The binder covered a surface of helices and loops on an archaeal SprT-like domain-containing protein, where hydrophobic side chains lay among histidines and charged groups. Structures and binding effects alike came from computational prediction, with no laboratory measurement behind them.

The target sequence was: MDPPSFPTELLATLSSRLTEEEAPFLPHLERELRLEWLDPDSSSLGNTHFEMNHHDLFKRRRLRSPPGPVTIGLHPMLVDDEVLLRHTLVHELLHAAGLLEHTERHTKLADEIAPPPTLSSSPVLRSLREGAISASGEKYWVCASCGYEWERRTMRKPARCLKCAKLM

The starting design, an 81-residue helical minibinder, was: QSRFFRGFQPILKALAILLNQMNPDIDEDKAMRLALQIQQALSFDGPDRASIRRALERYKDFIDVDEEVVERVERLLRRLR

Modelled complex:
Amino acid sequence: MDPPSFPTELLATLSSRLTEEEAPFLPHLERELRLEWLDPDSSSLGNTHFEMNHHDLFKRRRLRSPPGPVTIGLHPMLVDDEVLLRHTLVHELLHAAGLLEHTERHTKLADEIAPPPTLSSSPVLRSLREGAISASGEKYWVCASCGYEWERRTMRKPARCLKCAKLM
Amino acid sequence: QSRFFRGFQPILKALAILLNQMNPDIDEDKAMRLALQIQQALSFDGPDRASIRRALERYKDFIDVDEEVVERVERLLRRLR
Repeated sequence: MDPPSFPTELLATLSSRLTEEEAPFLPHLERELRLEWLDPDSSSLGNTHFEMNHHDLFKRRRLRSPPGPVTIGLHPMLVDDEVLLRHTLVHELLHAAGLLEHTERHTKLADEIAPPPTLSSSPVLRSLREGAISASGEKYWVCASCGYEWERRTMRKPARCLKCAKLM
Repeated sequence: QSRFFRGFQPILKALAILLNQMNPDIDEDKAMRLALQIQQALSFDGPDRASIRRALERYKDFIDVDEEVVERVERLLRRLR
């Protein structure tokens, strides 16, 4: 329905924590950044999209030129999980600001500015845990080599993948 | 409930592989932190091998992480693209 609120306070926080050299796109985001809700079938809690390819985008970063339109998408399940929403949004804002690589500094900054929730305080994390446990224990075998998935019908892990025949 | 999990199926499969290789006494908060880092590797133009490797290496005391594990997880997550 309505897009996510524009993150004025978080952008101000990023400006106080980052130099223009580290985050050359940050001054342009008031004009260039848009937020949206992702499709409920999305495979991501959040993403950052630029209109240009990676080569041109990295060149823009080196030249400290504006990135053009930037879109951050957030998964609608985050509506009921404000702490995880805020953590996810900061992670994506750092990408939009020009920290394009997943470095240790990117991760550390996101954790410091908006710490992720604990399992006990996050309905989304609990849902993901239940899904992973279900996928790991009782319902499916998954081949680590080719990714093929089939229903668990035996107590023991099979010796070989049903599709590629490689050892499990 | 099941509808939301359809979008996360490759991430759930990657976690299932890792859980089968982890120490059964693993701290659940640490496991979910790994799940977030794997998901976050997809936030900018798909899986980044370096980010996936770094996420897995944070939990090396709980799983034997090497190039083969990283490649398996990366191959699985590339199916999201």

Each design was compared with the parent sequence, meaning the best one found up to that point. Substituted residues always belonged to the binder, and their contact partners to the target.

The first design was F5I+I11V+I17V+R72V. Of the original residues, only Phe5 made steady contact, with target Ser127. Modeling suggested that the binder lost affinity, and the parent was kept. No reliable pose emerged, so the responsible substitution could not be identified.

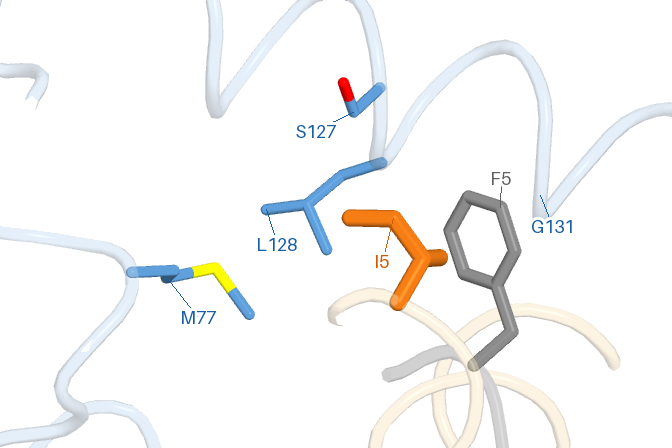
F5I is shown near target Met77, Ser127 and Leu128, with the old side chain gray, the new one orange and target residues blue. The close-ups each come from a single predicted structure, whose polar contacts are dashed; the text counts only contacts that most of the models share.

In K13E+E28D+R33N+Q37R, Lys13 had lacked a steady partner, Glu28 had paired with target Arg129, Arg33 had paired with Asp111, and Gln37 had grazed Thr107. The combination was predicted to be highly favorable to binding and became the parent sequence. In a shifted pose, Asp28 kept the Arg129 salt bridge and hydrogen-bonded to the backbone of target Met155 and Arg156. Arg37 took over Asp111, Asn33 brushed Pro116, and Glu13 lay against Leu128 and Gly131. The added polar anchoring probably helped, although no substitution was tested alone.

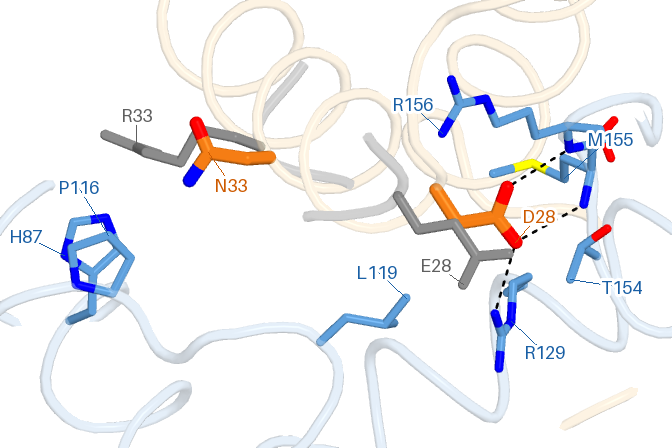
E28D and R33N are shown with target Pro116, Arg129, Met155 and Arg156.

Next came A16G+D29E+Q39K+A41P. Ala16 had touched target Met155, Asp29 had hydrogen-bonded to the Leu119 backbone, Gln39 had skimmed Leu45 and Gly46, and the Ala41 backbone had bonded to His102. With these substitutions, the complex was expected to be much less stable. The design had no dependable pose and was dropped. Glycine and proline both tend to destabilize helices, which may have contributed.

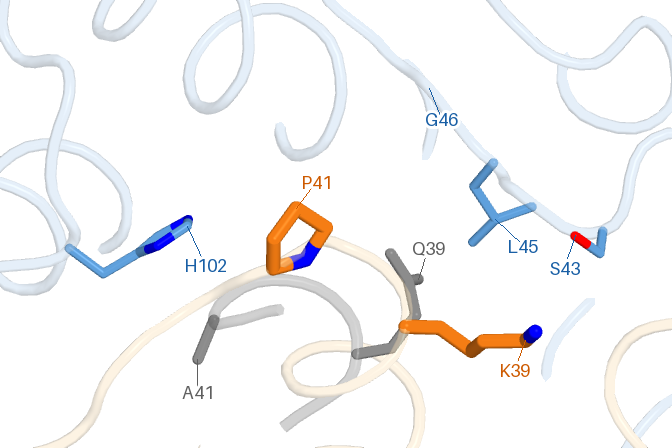
Q39K and A41P are shown with target Ser43, Leu45, Gly46 and His102.

D28Y+D29N+L36W+R37E replaced the binder's partners for target Arg129, Leu119, Leu84 and Asp111, respectively. The computed verdict was greatly reduced binding, and the parent stayed. The pose was uncertain, but tyrosine could not supply the charge that had matched Arg129, and Glu37 might have repelled Asp111.

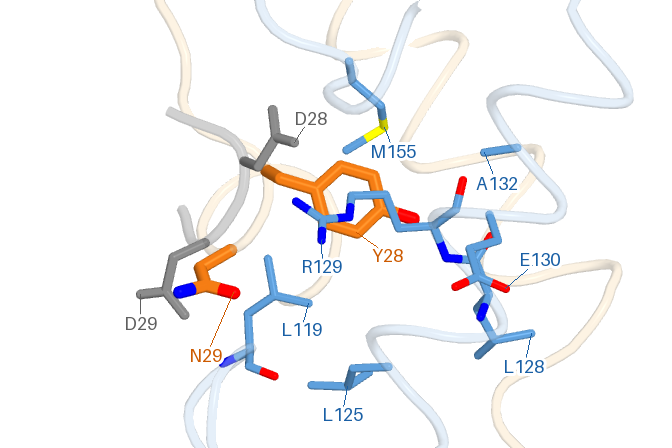
D28Y and D29N, laid onto the parent's pose, are shown with target Leu119, Arg129 and Met155.

N20L removed an amide that had hydrogen-bonded to target Arg152 and the Met155 backbone. It seemed to diminish predicted affinity and was not kept. Leu20 rested against Met155 and Arg156, and its backbone bonded to Arg156. Its side chain could form no hydrogen bonds, however, and the new contacts apparently failed to compensate.

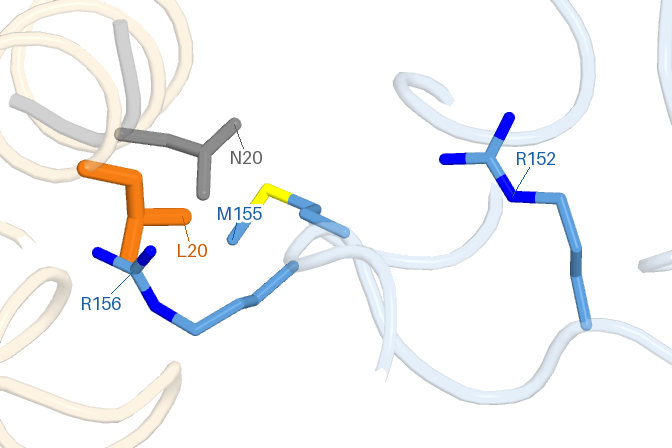
N20L is shown with target Arg152, Met155 and Arg156.

G7H changed a loop residue with no steady target contact. Modeling suggested a large loss of affinity, so glycine remained. His7 reached target Ser43, but the pose shifted and binder Phe8 left Asp41 and Ser42. The loop may have needed a backbone conformation that glycine adopts more easily.

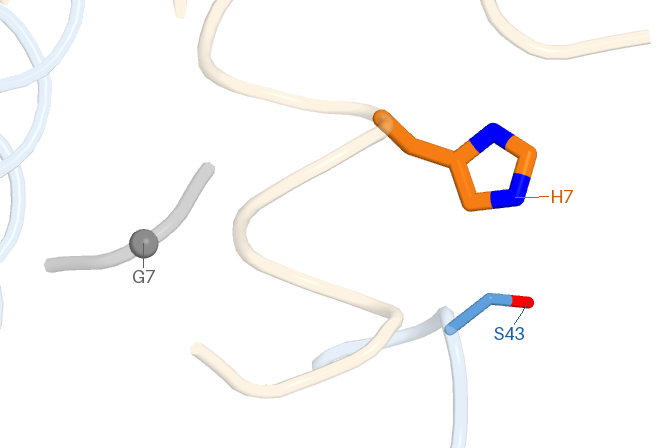
G7H is shown beside target Ser43, with the old binder laid onto the new pose.

P10L replaced a first-helix proline that had leaned on target Leu128. It appeared unfavorable to predicted binding and was discarded. Leu10 found no lasting partner, and binder Ile11 lost its backbone hydrogen bond to target Ser43. Proline's rigidity possibly helped to position the start of this helix.

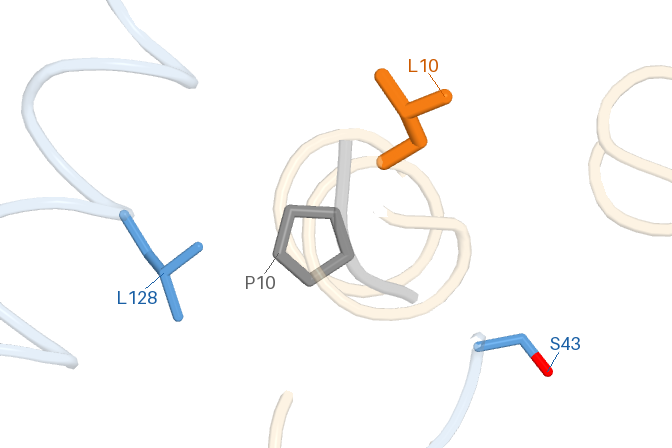
P10L is shown with target Ser43 and Leu128.

Before E13V+D28I+F44T, Glu13 had touched target Leu128 and Gly131, Asp28 had held Arg129 and the Met155–Arg156 backbone, and Phe44 had nestled among Phe50, His54, His95 and Leu100. The modeled complex was far less stable, and the parent stood. The binder moved, with Val13 on Leu128 and Ala132 and Thr44 on His95 alone. Ile28 touched Arg129 and made a backbone bond to Arg153, but the salt bridge was gone, a plausible part of the cost.

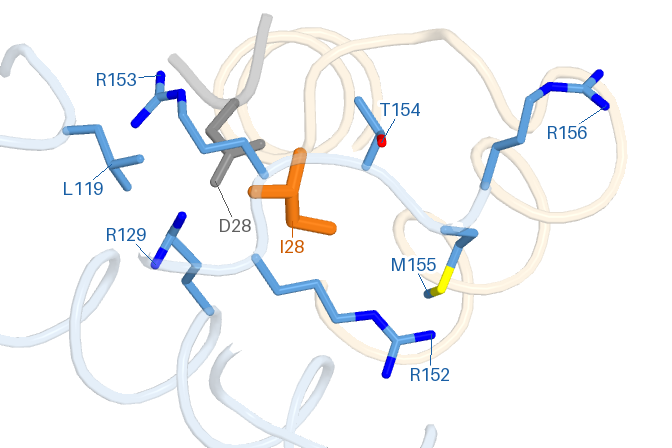
D28I is shown with target Arg129, Arg153, Met155 and Arg156.

F4M+N20F+Q39W altered Phe4, which had no steady partner, Asn20, bonded to target Arg152 and Met155, and Gln39, lightly touching Leu45 and Gly46. The predicted verdict was reduced binding, so none was carried forward. In the shifted pose, Met4 stayed unengaged, Trp39 bonded to the Ser43 backbone, and Phe20 lay on Met155 and Arg156. As with leucine, losing the Asn20 side-chain hydrogen bonds was a likely contributor.

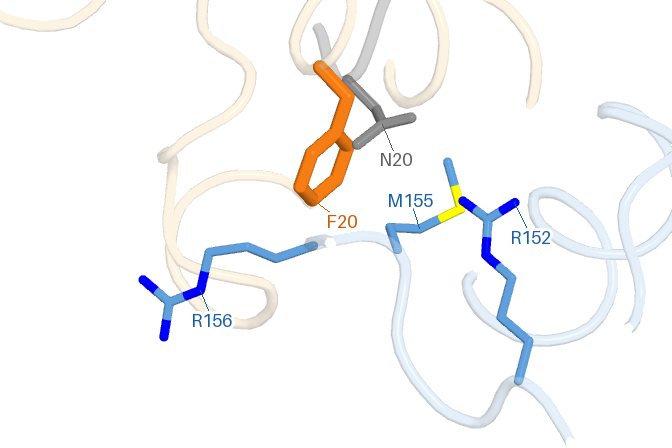
N20F is shown with target Arg152, Met155 and Arg156.

Q9R replaced a glutamine that had only brushed target Ser43 and Ala135. It seemed to leave predicted affinity essentially intact, and the parent was retained. Arg9 merely grazed Ser43, so its charge presumably had little to act on.

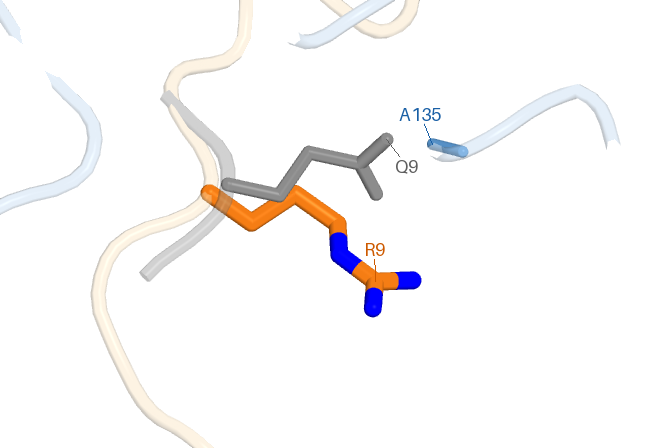
Q9R is shown near target Ala135.

R6Y changed a loop arginine that had no consistent partner. Modeling suggested that the binder lost much of its affinity, and arginine stayed. Tyr6 was equally unengaged, yet the pose shifted and binder Pro10 and Glu13 left target Leu128. The contacts at position 6 did not explain this.

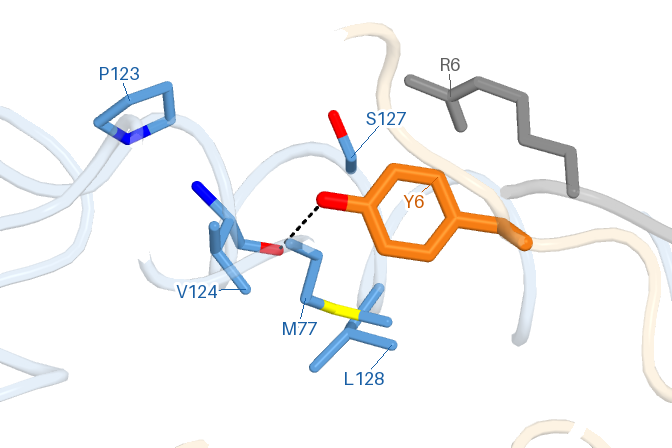
R6Y is shown near target Met77, Val124, Ser127 and Leu128.

In L12V+L34I+F44E, Leu12 had contacted target Leu125 and Leu128, Leu34 had no steady partner, and Phe44 had sat among Phe50, His54, His95 and Leu100. The set was predicted to favor binding and became the parent sequence. Val12 kept Leu128, Ile34 remained unengaged, and Glu44 hydrogen-bonded to target His91 and His95 despite the like charge of nearby Glu92. The pose shifted, returning binder Phe8 to target Leu45 and Met77. Histidines can donate hydrogen bonds to a carboxylate, so Glu44 was a plausible contributor, though its effect was not isolated.

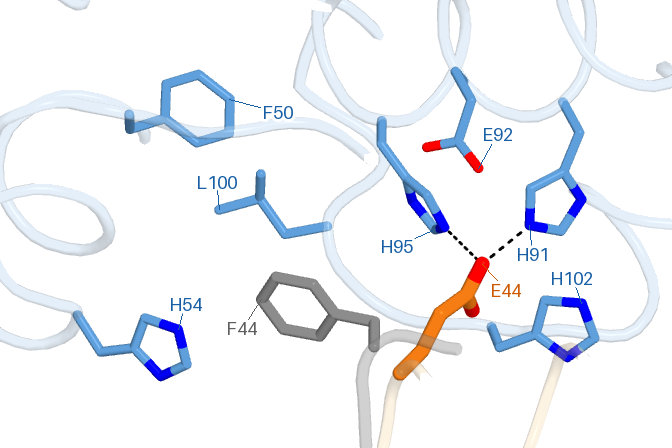
F44E is shown with target His91, Glu92, His95 and His102.

E13K+D28E+R37Q restored three starting residues. Glu13 had touched target Gly131 and Ala132, Asp28 had held Arg129 and the Met155–Arg156 backbone, and Arg37 had paired with Asp111. The complex was computed to be much less stable, and the reversions were rejected. Lys13 and Glu28 largely preserved their predecessors' contacts, whereas Gln37 exchanged the salt bridge for a hydrogen bond to His87. That exchange was the most visible suspect, but charge at position 13 or length at 28 could also have mattered.

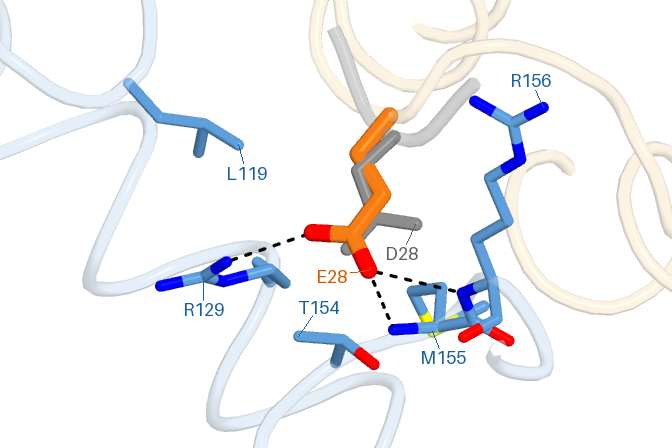
D28E is shown with target Arg129, Thr154, Met155 and Arg156.

D29T replaced an aspartate that had touched target Thr118 and hydrogen-bonded to the Leu119 backbone. The predicted verdict was roughly unchanged binding, and Asp29 stayed. Thr29 kept both interactions, suggesting that the hydrogen bond mattered more than the charge.

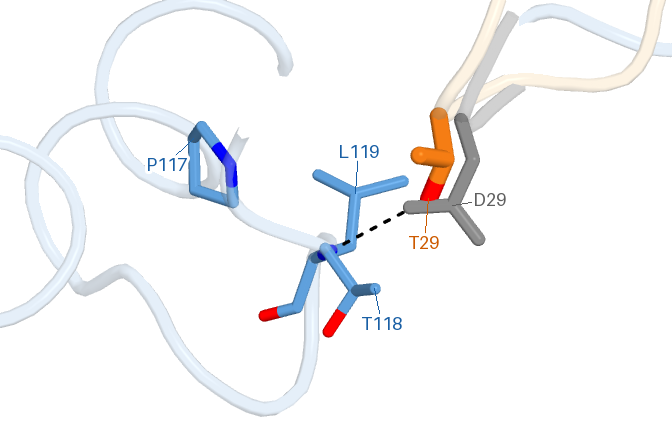
D29T is shown with target Pro117, Thr118 and Leu119.

L36V shortened a side chain that had rested on target Leu125 and Leu128. It seemed to enhance predicted affinity and was carried forward. Val36 only skimmed Leu45, Leu125 and Leu128. The lighter contacts did not explain the gain, although a smaller side chain might have let the helix settle more comfortably.

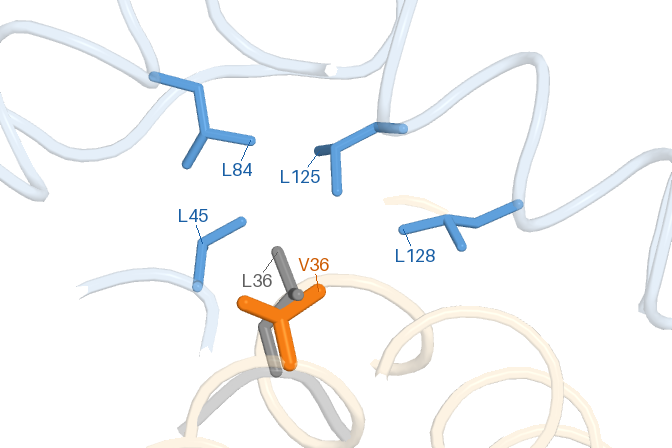
L36V is shown with target Leu45, Leu84, Leu125 and Leu128.

The best design overall thus carried L12V+K13E+E28D+R33N+L34I+L36V+Q37R+F44E and was predicted to bind far better than the start, with a confidently modeled interface.

Its sequence was: QSRFFRGFQPIVEALAILLNQMNPDIDDDKAMNIAVRIQQALSEDGPDRASIRRALERYKDFIDVDEEVVERVERLLRRLR

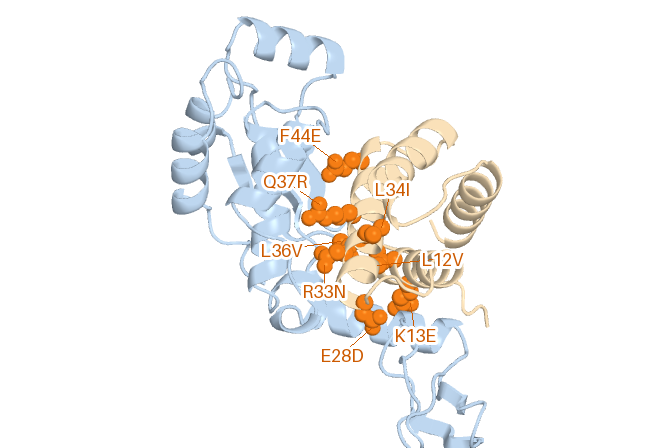
The whole final complex is shown with the target pale blue, the binder pale orange and the side chains that differ from the start as orange spheres.

The predictions favored a binder with hydrophobic contacts supported by well-placed polar anchors. Binder Phe8 covered target Leu45 and Met77, Val12 and Met32 met Leu128, and valine was preferred to leucine at position 36. The favored charges were Asp28 facing target Arg129, Arg37 facing Asp111, and Glu44 among His91, His95 and His102, although each arrived alongside other substitutions. The target's backbone called for hydrogen-bonding side chains: Asn20 and Asp28 at Met155, Asn33 at Pro117, and aspartate or threonine at position 29 for Leu119. The predictions argued against hydrophobic replacements for Asn20 and, less directly, against removing the charges at 28 and 37. They also favored leaving binder Arg6, Gly7 and Pro10 alone, since even residues with little target contact could be costly to replace.